# Mutations in a minibinder against a CheW-like domain-containing protein

The target is a CheW-like domain-containing protein from unclassified Bacteroidota.

Target sequence, possibly one domain of the protein: MITEEVLQTPNSYLTFQLNNERFAIHVSKLLNIIELIPVTQVPKSPDFIKGVINLRGSILAVIELKMKLNLEASNYTKESCIVVLQVLVEGEPTDVGVIVDSVHDVIEIDEKEIQPPLNVGVKFKSEFVKGVFKFKDRFIMILDIDKIFSDKLLELY

Starting binder sequence: MSLSDFFGKLGPIYEFIYRFNAKPTEENRKEFKKLLRDVYDSLGDDEDDKEDKEFIETVLKWLN

Predicted structure:
């Protein structure tokens, strides 16, 4: 039975919200989406490290994505969730969680339709945005998720 | 600046969290527990160290 392979395309992106902005990451990085559960704060951690959680025996670092992107903080709601991603840290596949305000649809984005960030006047820290895509009269910022979690995360200080 | 400079004595723990999540083998779990105990034993009794000890106790509980 071949049912789900046809539904997965190489250009599928998970879309989500941070404040009033829409973002996307390629679904190849996506492992799971879970409800926002209490995060154990790590003493003396920077603001963008929310803490750690126990996810079925794994210790998952949870990042406050708004702080990493230099966006304005806001309160969590019932729509807030943790998006569990697999990224490369020093060449090793590593699971991390990021907090988002809400998760939206998975959409297909044609690479030819992705514009450079400068074309749309991105107002926040653009080093982590690799492109923008116009969808239904709104722009979606495509994140370079591996860059967000590069060696610079460990040496930011 | 290194992680140890920023997180103090907890720096090695943060580095190991990423390695443990990448390869959550029983060997790495045992190594992680040893690291946690070694750091715990290096801590004193001042208020900063008490917070670090409580964090380590929480993570150790999870690894059991």
């Amino acid at each position: 039975m071949i049912t789900e392979e046809v539904l997965q395309t190489p250009n599928s992106y998970l879309t989500f919200q941070l404040n009033n902005e829409r973002f996307a990451i390629h679904v190849s990085k996506l492992l799971n989406i879970i409800e926002l559960i209490p995060v154990t704060q790590v003493p003396k951690s920077p603001d963008f490290i929310k803490g750690v959680i126990n996810l079925r025996g794994s210790i998952l670092a949870v990042i406050e994505l708004k702080m990493k992107l230099n966006l304005e903080a806001s309160n969590y709601t019932k729509e807030s969730c943790i998006v569990v991603l697999q990224v490369l840290v020093e060449g090793e596949p590593t699971d991390v969680g990021v907090i988002v305000d809400s998760v939206h649809d998975v959409i297909e984005i044609d690479e030819k339709e992705i514009q450079p960030p400068l074309n749309v006047g991105v107002k926040f820290k653009s080093e982590f945005v690799k492109g923008v895509f116009k969808f239904k009269d709104r722009f979606i910022m495509i994140l370079d998720i591996d860059k967000i979690f590069s060696d610079k995360l460990l040496e930011l200080y | 600046m290194s992680l140890s400079d920023f997180f103090g004595k907890l720096g090695p723990i943060y580095e190991f969290i990423y390695r443990f999540n990448a390869k959550p083998t029983e060997e790495n779990r045992k190594e992680f527990k040893k690291l946690l105990r070694d750091v715990y034993d290096s801590l004193g009794d001042d208020e900063d160290d008490k917070e670090d000890k409580e964090f380590i106790e929480t993570v150790l509980k999870w690894l059991n």

All structures and binding effects described here are inferred by computation, not observed in experiments.

## 1. Candidate F7Y

F7Y adds a hydroxyl to Phe7, which lies in the binder's first helix against the target loop residues Lys44, Ser45 and Pro46. Carrying it, the binder is about unchanged in predicted binding relative to the starting design, which remains the reference. Tyr7 keeps these contacts and also reaches target Val42, suggesting that the retained ring does most of the work.

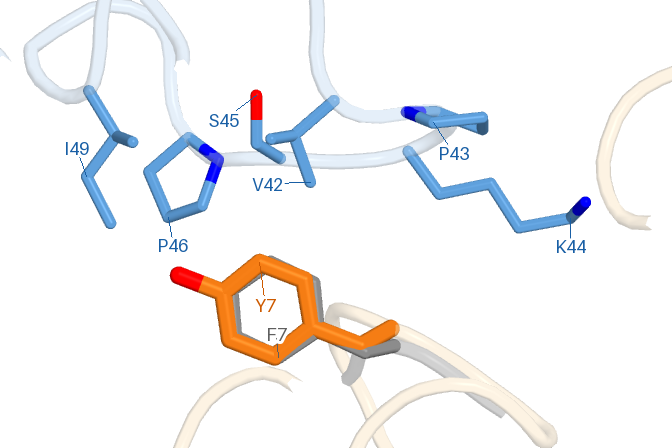
F7Y beside target Val42 to Pro46 and Ile49, with the old side chain gray, the new one orange and target residues blue. Each close-up shows one of several predicted models, with close polar atoms joined by dashes; the text goes by what most predictions agree on, which may be fewer bonds.

## 2. Candidate F55M

F55M replaces Phe55 of the binder's fourth helix, whose ring rests on target Thr40, Val42, Pro43 and Val52. The mutation probably leaves the binder holding the target less tightly, by prediction, and is not kept. The complex cannot be modelled reliably, so the new contacts are unknown. Flexible methionine may fit this largely nonpolar patch less well than a flat, rigid ring.

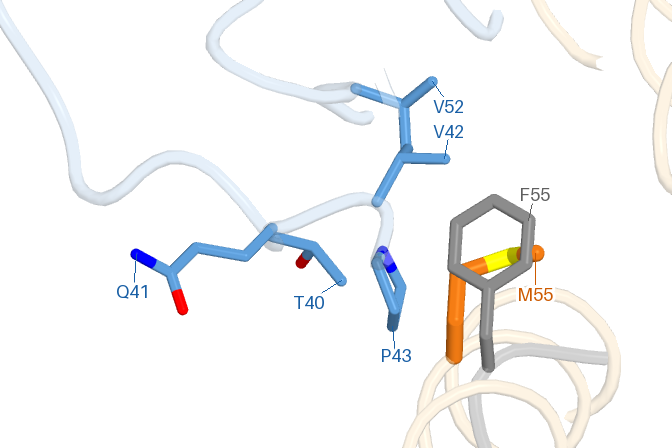
F55M with target Thr40 to Pro43 and Val52.

## 3. Candidate E51P

E51P alters Glu51, a residue of the binder's fourth helix that leans on target Pro43. Introducing it brings no appreciable shift in predicted binding, and the reference stands. Pro51 only grazes Pro43. The glutamate's charge and contact seem to contribute little, and this position appears to tolerate proline's backbone constraint.

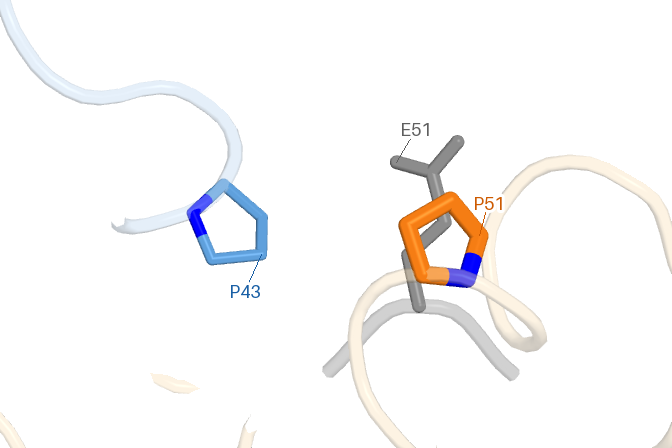
E51P with target Pro43.

## 4. Candidate F6Y

F6Y changes Phe6, which contacts target Pro46 from the binder's first helix. With this mutation, the binder is greatly improved in predicted binding and becomes the reference. Tyr6 still lies against Pro46, while binder Phe7 gains target Ile49, binder Asn21 hydrogen-bonds to the backbone of target Asp95, and binder Phe32 leaves target Ile59. The binder may settle into a better fit, although no contact of the hydroxyl itself explains the gain.

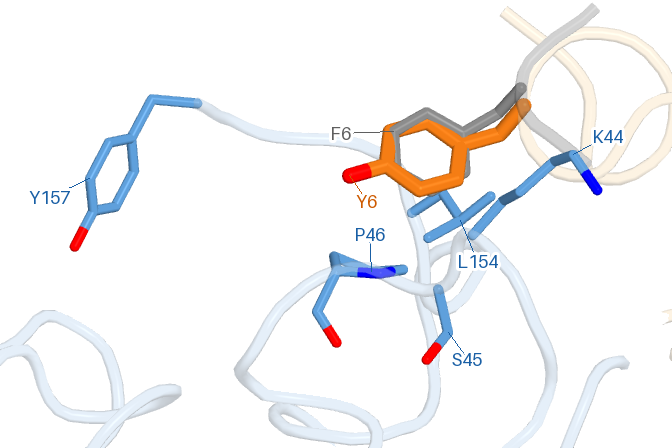
F6Y with target Lys44 to Pro46, Leu154 and Tyr157.

## 5. Candidate L3I

L3I exchanges Leu3 of the binder's first helix, which touches Leu154 in a target helix, for its beta-branched isomer. This is expected to leave the binder gripping the target more tightly, and it joins F6Y in the reference. Ile3 has no persistent target contact in this model, so the contacts do not account for the improvement.

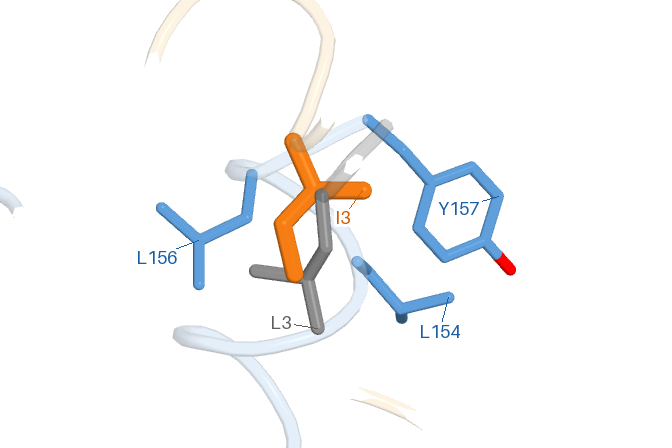
L3I with target Leu154, Leu156 and Tyr157.

## 6. Candidate Y14D with D52A

Y14D replaces Tyr14, which covers target Val42, Ile49 and Ala61 from the binder's second helix. D52A removes the fourth-helix carboxylate that forms a salt bridge with target Lys44. Introducing both produces a steep decline in predicted binding, and neither is retained.

Asp14 makes no lasting target contact, and Ala52 merely brushes target Pro43. Binder Asp48 takes over the salt bridge, while binder Tyr18 loses target Ala61 and Val96. Both the uncovered nonpolar surface and the loss of Asp52 could matter, and this candidate cannot separate them.

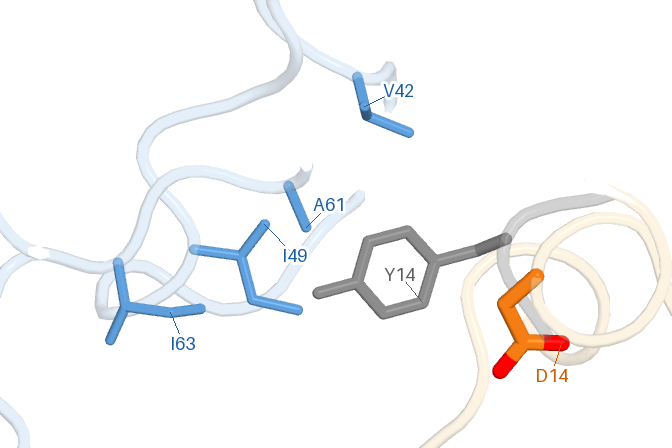
Y14D with target Val42, Ile49, Ala61 and Ile63.

## 7. Candidate F7Y

F7Y now enters a binder containing Ile3 and Tyr6, in which Phe7 contacts target Val42, Ser45, Pro46 and Ile49. Carrying it, the binder is impaired in predicted binding relative to the reference, so Phe7 stays. Tyr7 loses Ile49, and binder Tyr18 loses target Val96. The hydroxyl, neutral in the starting design, may be harder to accommodate once the ring sits against nonpolar Ile49.

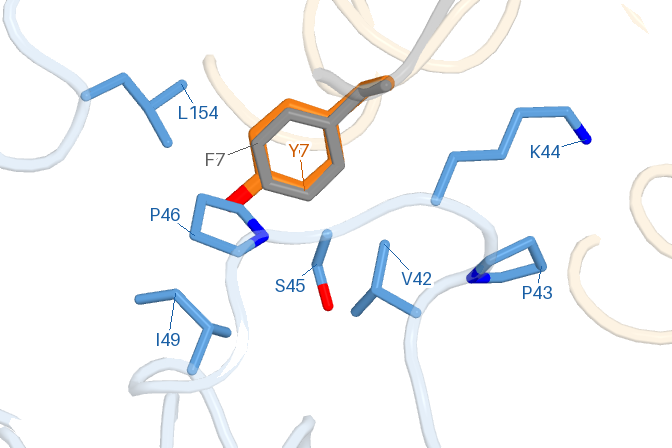
F7Y with target Val42 to Pro46, Ile49 and Leu154.

## 8. Candidate Y18K

Y18K puts lysine in place of Tyr18, which extends from the binder's second helix across target Ala61, Thr94, Val96 and Leu153. The binder is predicted to hold the target far less tightly, and the mutation is dropped. Lys18 hydrogen-bonds to the backbone of target Val89, but the ring's contacts disappear, as does the bond from binder Asn21 to target Asp95. A slender, charged side chain is probably a poor substitute on this broad, mostly hydrophobic surface.

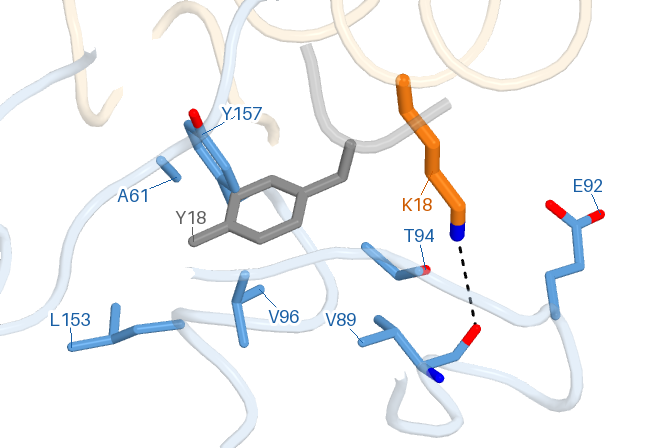
Y18K with target Ala61, Val89, Glu92, Thr94, Val96, Leu153 and Tyr157.

## 9. Candidate N21E

N21E changes Asn21 of the binder's second helix, which hydrogen-bonds to the backbone of target Asp95. The result is a large decline in predicted binding, and the reference is unchanged. Glu21 finds no stable partner on the target. Its greater length may not suit the space, and its negative charge may be unfavorable near Asp95.

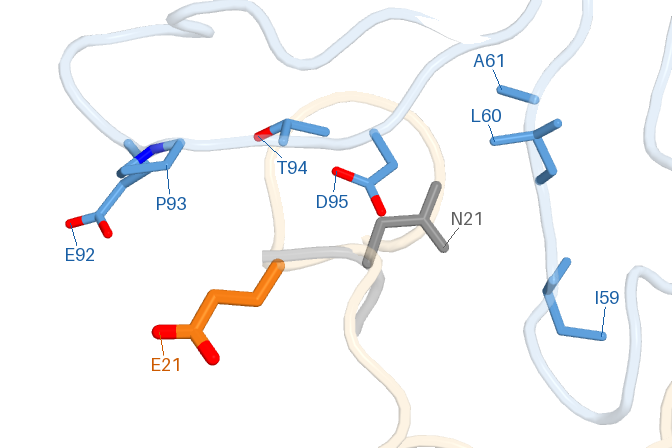
N21E with target Ile59 to Ala61 and Glu92 to Asp95.

## 10. Candidate D52V

D52V substitutes valine for binder Asp52, the salt-bridge partner of target Lys44. With valine here, the binder is severely impaired in predicted binding, so Asp52 is kept. Val52 rests against target Pro43 and binder Asp48 pairs with Lys44, but binder Phe7 loses target Val42, Ser45 and Ile49. The original charge pair may hold this target loop in a position that the substitute pair does not reproduce.

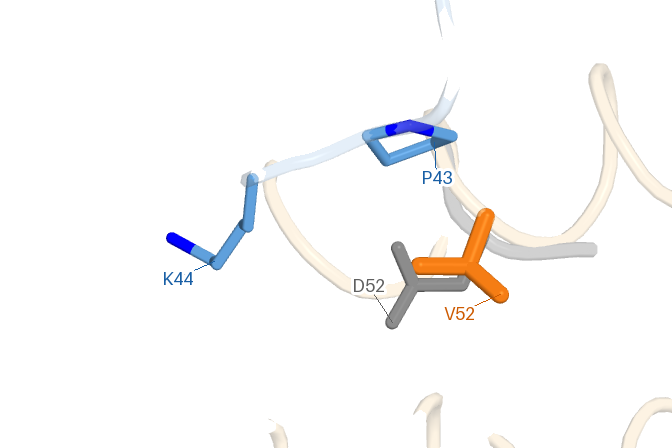
D52V with target Pro43 and Lys44.

## 11. Candidate F55Y

F55Y adds a hydroxyl to binder Phe55, which in the reference contacts target Thr40, Gln41, Val42, Pro43 and Val52. The mutation is expected to leave the binder attached much less tightly and is discarded. No dependable bound arrangement emerges. Taken with F55M, this suggests a site closely matched to phenylalanine, perhaps with no room or partner for a hydroxyl.

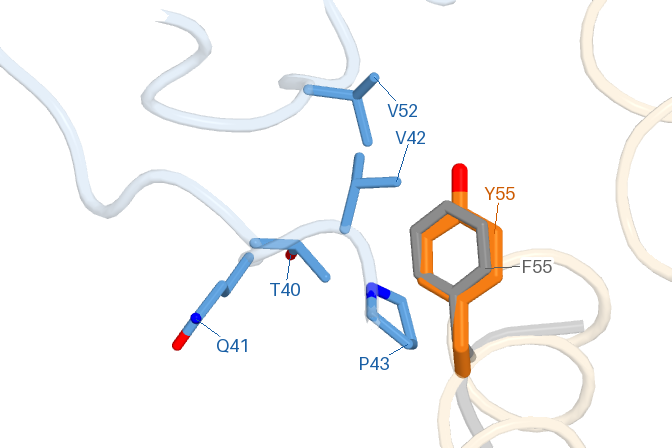
F55Y with target Thr40 to Pro43 and Val52.

## 12. Candidate E15K with N21A

Both mutations lie in the binder's second helix. E15K reverses the charge of Glu15, which has no regular target contact, and N21A removes the amide that bonds to the backbone of target Asp95. Together they bring an improvement in predicted binding, and both enter the reference.

Lys15 lightly touches target Leu154, Ala21 skims target Ile59, Thr94 and Asp95, and binder Phe20 gains Ile59. The hydrogen bond is evidently dispensable in this combination. A smaller residue may let the helix sit closer, or lysine may better suit the acidic target, but neither mutation can be credited alone.

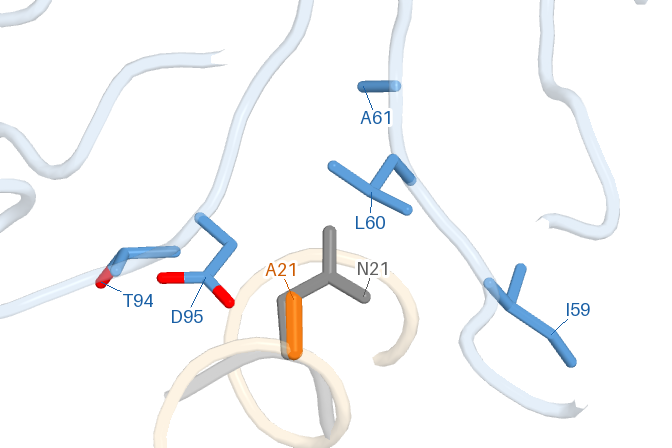
N21A with target Ile59 to Ala61, Thr94 and Asp95.

## 13. Candidate D52L

D52L places leucine at binder position 52, where aspartate still pairs with target Lys44. Carrying it, the binder is weaker in predicted binding than the reference, which is retained. Leu52 makes only marginal contact with target Pro43. The binder's first helix also rearranges its contacts: Tyr6 and Phe7 gain target Lys44 but lose Pro46 and Val42, respectively, and Ile3 loses the contact it now has with target Leu154. As with valine, a nonpolar side chain seems unable to replace the salt bridge.

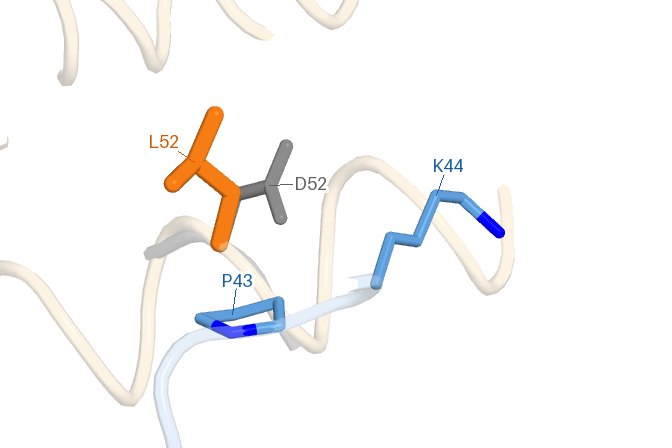
D52L with target Pro43 and Lys44.

## 14. Candidate Y18V

Y18V shortens binder Tyr18, which now spans target Ala61, Val89, Thr94, Val96 and Leu153. This is predicted to loosen the binder's hold, and Tyr18 remains. Val18 contacts only target Leu153 and Leu154. Considered alongside Y18K, the result suggests that nonpolar character is not enough and that the ring's breadth matters.

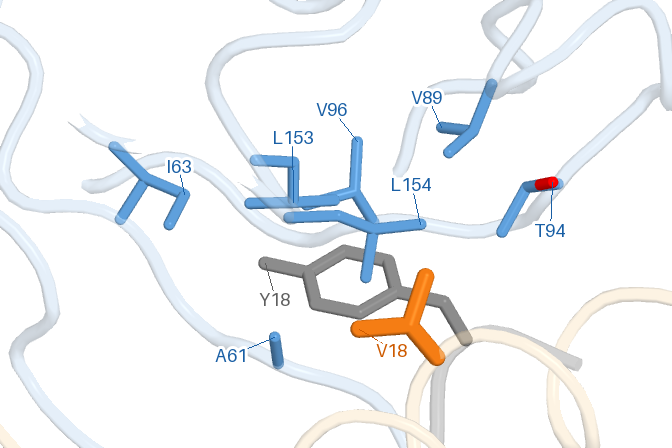
Y18V with target Ala61, Ile63, Val89, Thr94, Val96, Leu153 and Leu154.

## 15. Candidate E51F with F55V

In the binder's fourth helix, E51F adds a ring where Glu51 touches target Pro43, and F55V removes the ring that covers target Thr40 to Pro43 and Val52. Introducing the pair causes a sharp decline in predicted binding, and neither is adopted. The modelled complex is too uncertain to assign contacts. Earlier substitutions make the loss of Phe55 a plausible cause, although E51F may contribute.

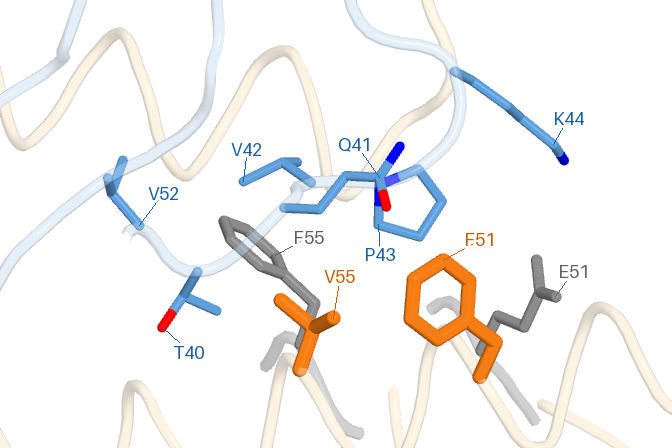
F55V and E51F with target Thr40 to Lys44 and Val52.

## 16. Candidate A21L

A21L enlarges binder Ala21, which lies in light contact with target Ile59, Thr94 and Asp95. With leucine, the binder is greatly impaired in predicted binding, and Ala21 is kept. Leu21 presses against the target strand at Ile59, Leu60 and Ala61, but binder Ile3, Phe7 and Tyr14 lose target Leu154, Ile49 and Ala61, respectively. As N21E also suggests, a longer side chain here may disturb the fit of the wider interface.

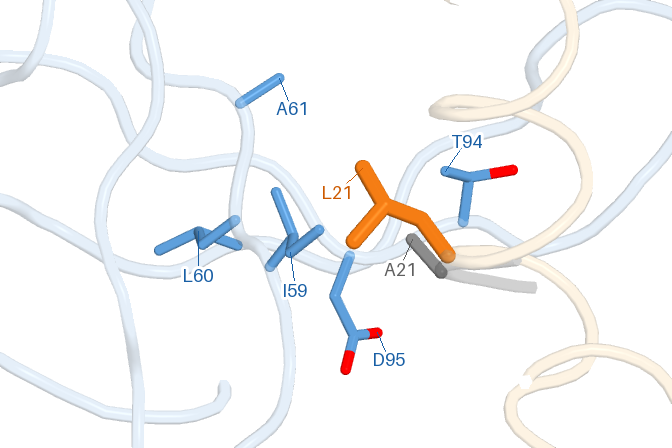
A21L with target Ile59 to Ala61, Thr94 and Asp95.

## Final design and target preferences

The best design is candidate 12, which carries L3I, F6Y, E15K and N21A. Its interface is modelled with confidence, and its predicted binding is far better than that of the starting design.

Final binder sequence: MSISDYFGKLGPIYKFIYRFAAKPTEENRKEFKKLLRDVYDSLGDDEDDKEDKEFIETVLKWLN

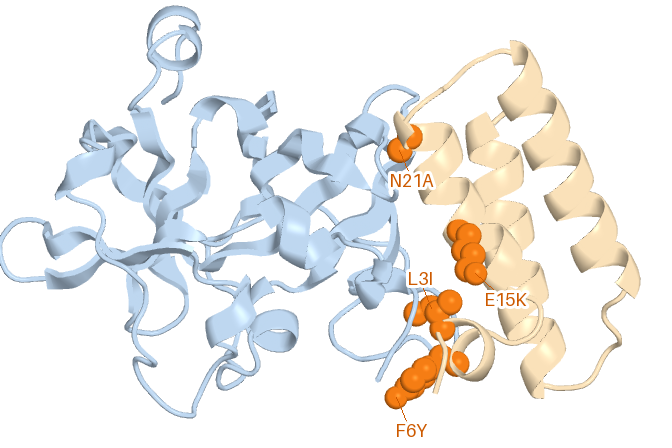
The final complex, with the target pale blue, the binder pale orange and side chains that differ from the start as orange spheres.

The predictions favor aromatic coverage of the target's nonpolar surfaces. On the binder, this means Phe55 over target Thr40 to Pro43 and Val52, and Tyr18 across target Ala61, Val89, Thr94, Val96 and Leu153. In the binder's first helix they favor Tyr6 against target Pro46, Phe7 against target Val42 and Ile49, and Ile3 near target Leu154 and Leu156. Binder Tyr14 and Trp62 also make broad contacts, but the former is changed only in a pair and the latter is untested.

The predictions also favor aspartate at binder position 52, opposite target Lys44, and a small residue at position 21, where alanine does best in combination with Lys15. Position 51 appears more permissive. They disfavor nonpolar replacements for Asp52, longer or acidic side chains at 21, loss of the ring at 18, and every substitution tried at 55. Even among aromatic residues the preference depends on the site: an added hydroxyl is predicted to help at position 6, but to hurt at 55 and, in the improved binder, at 7.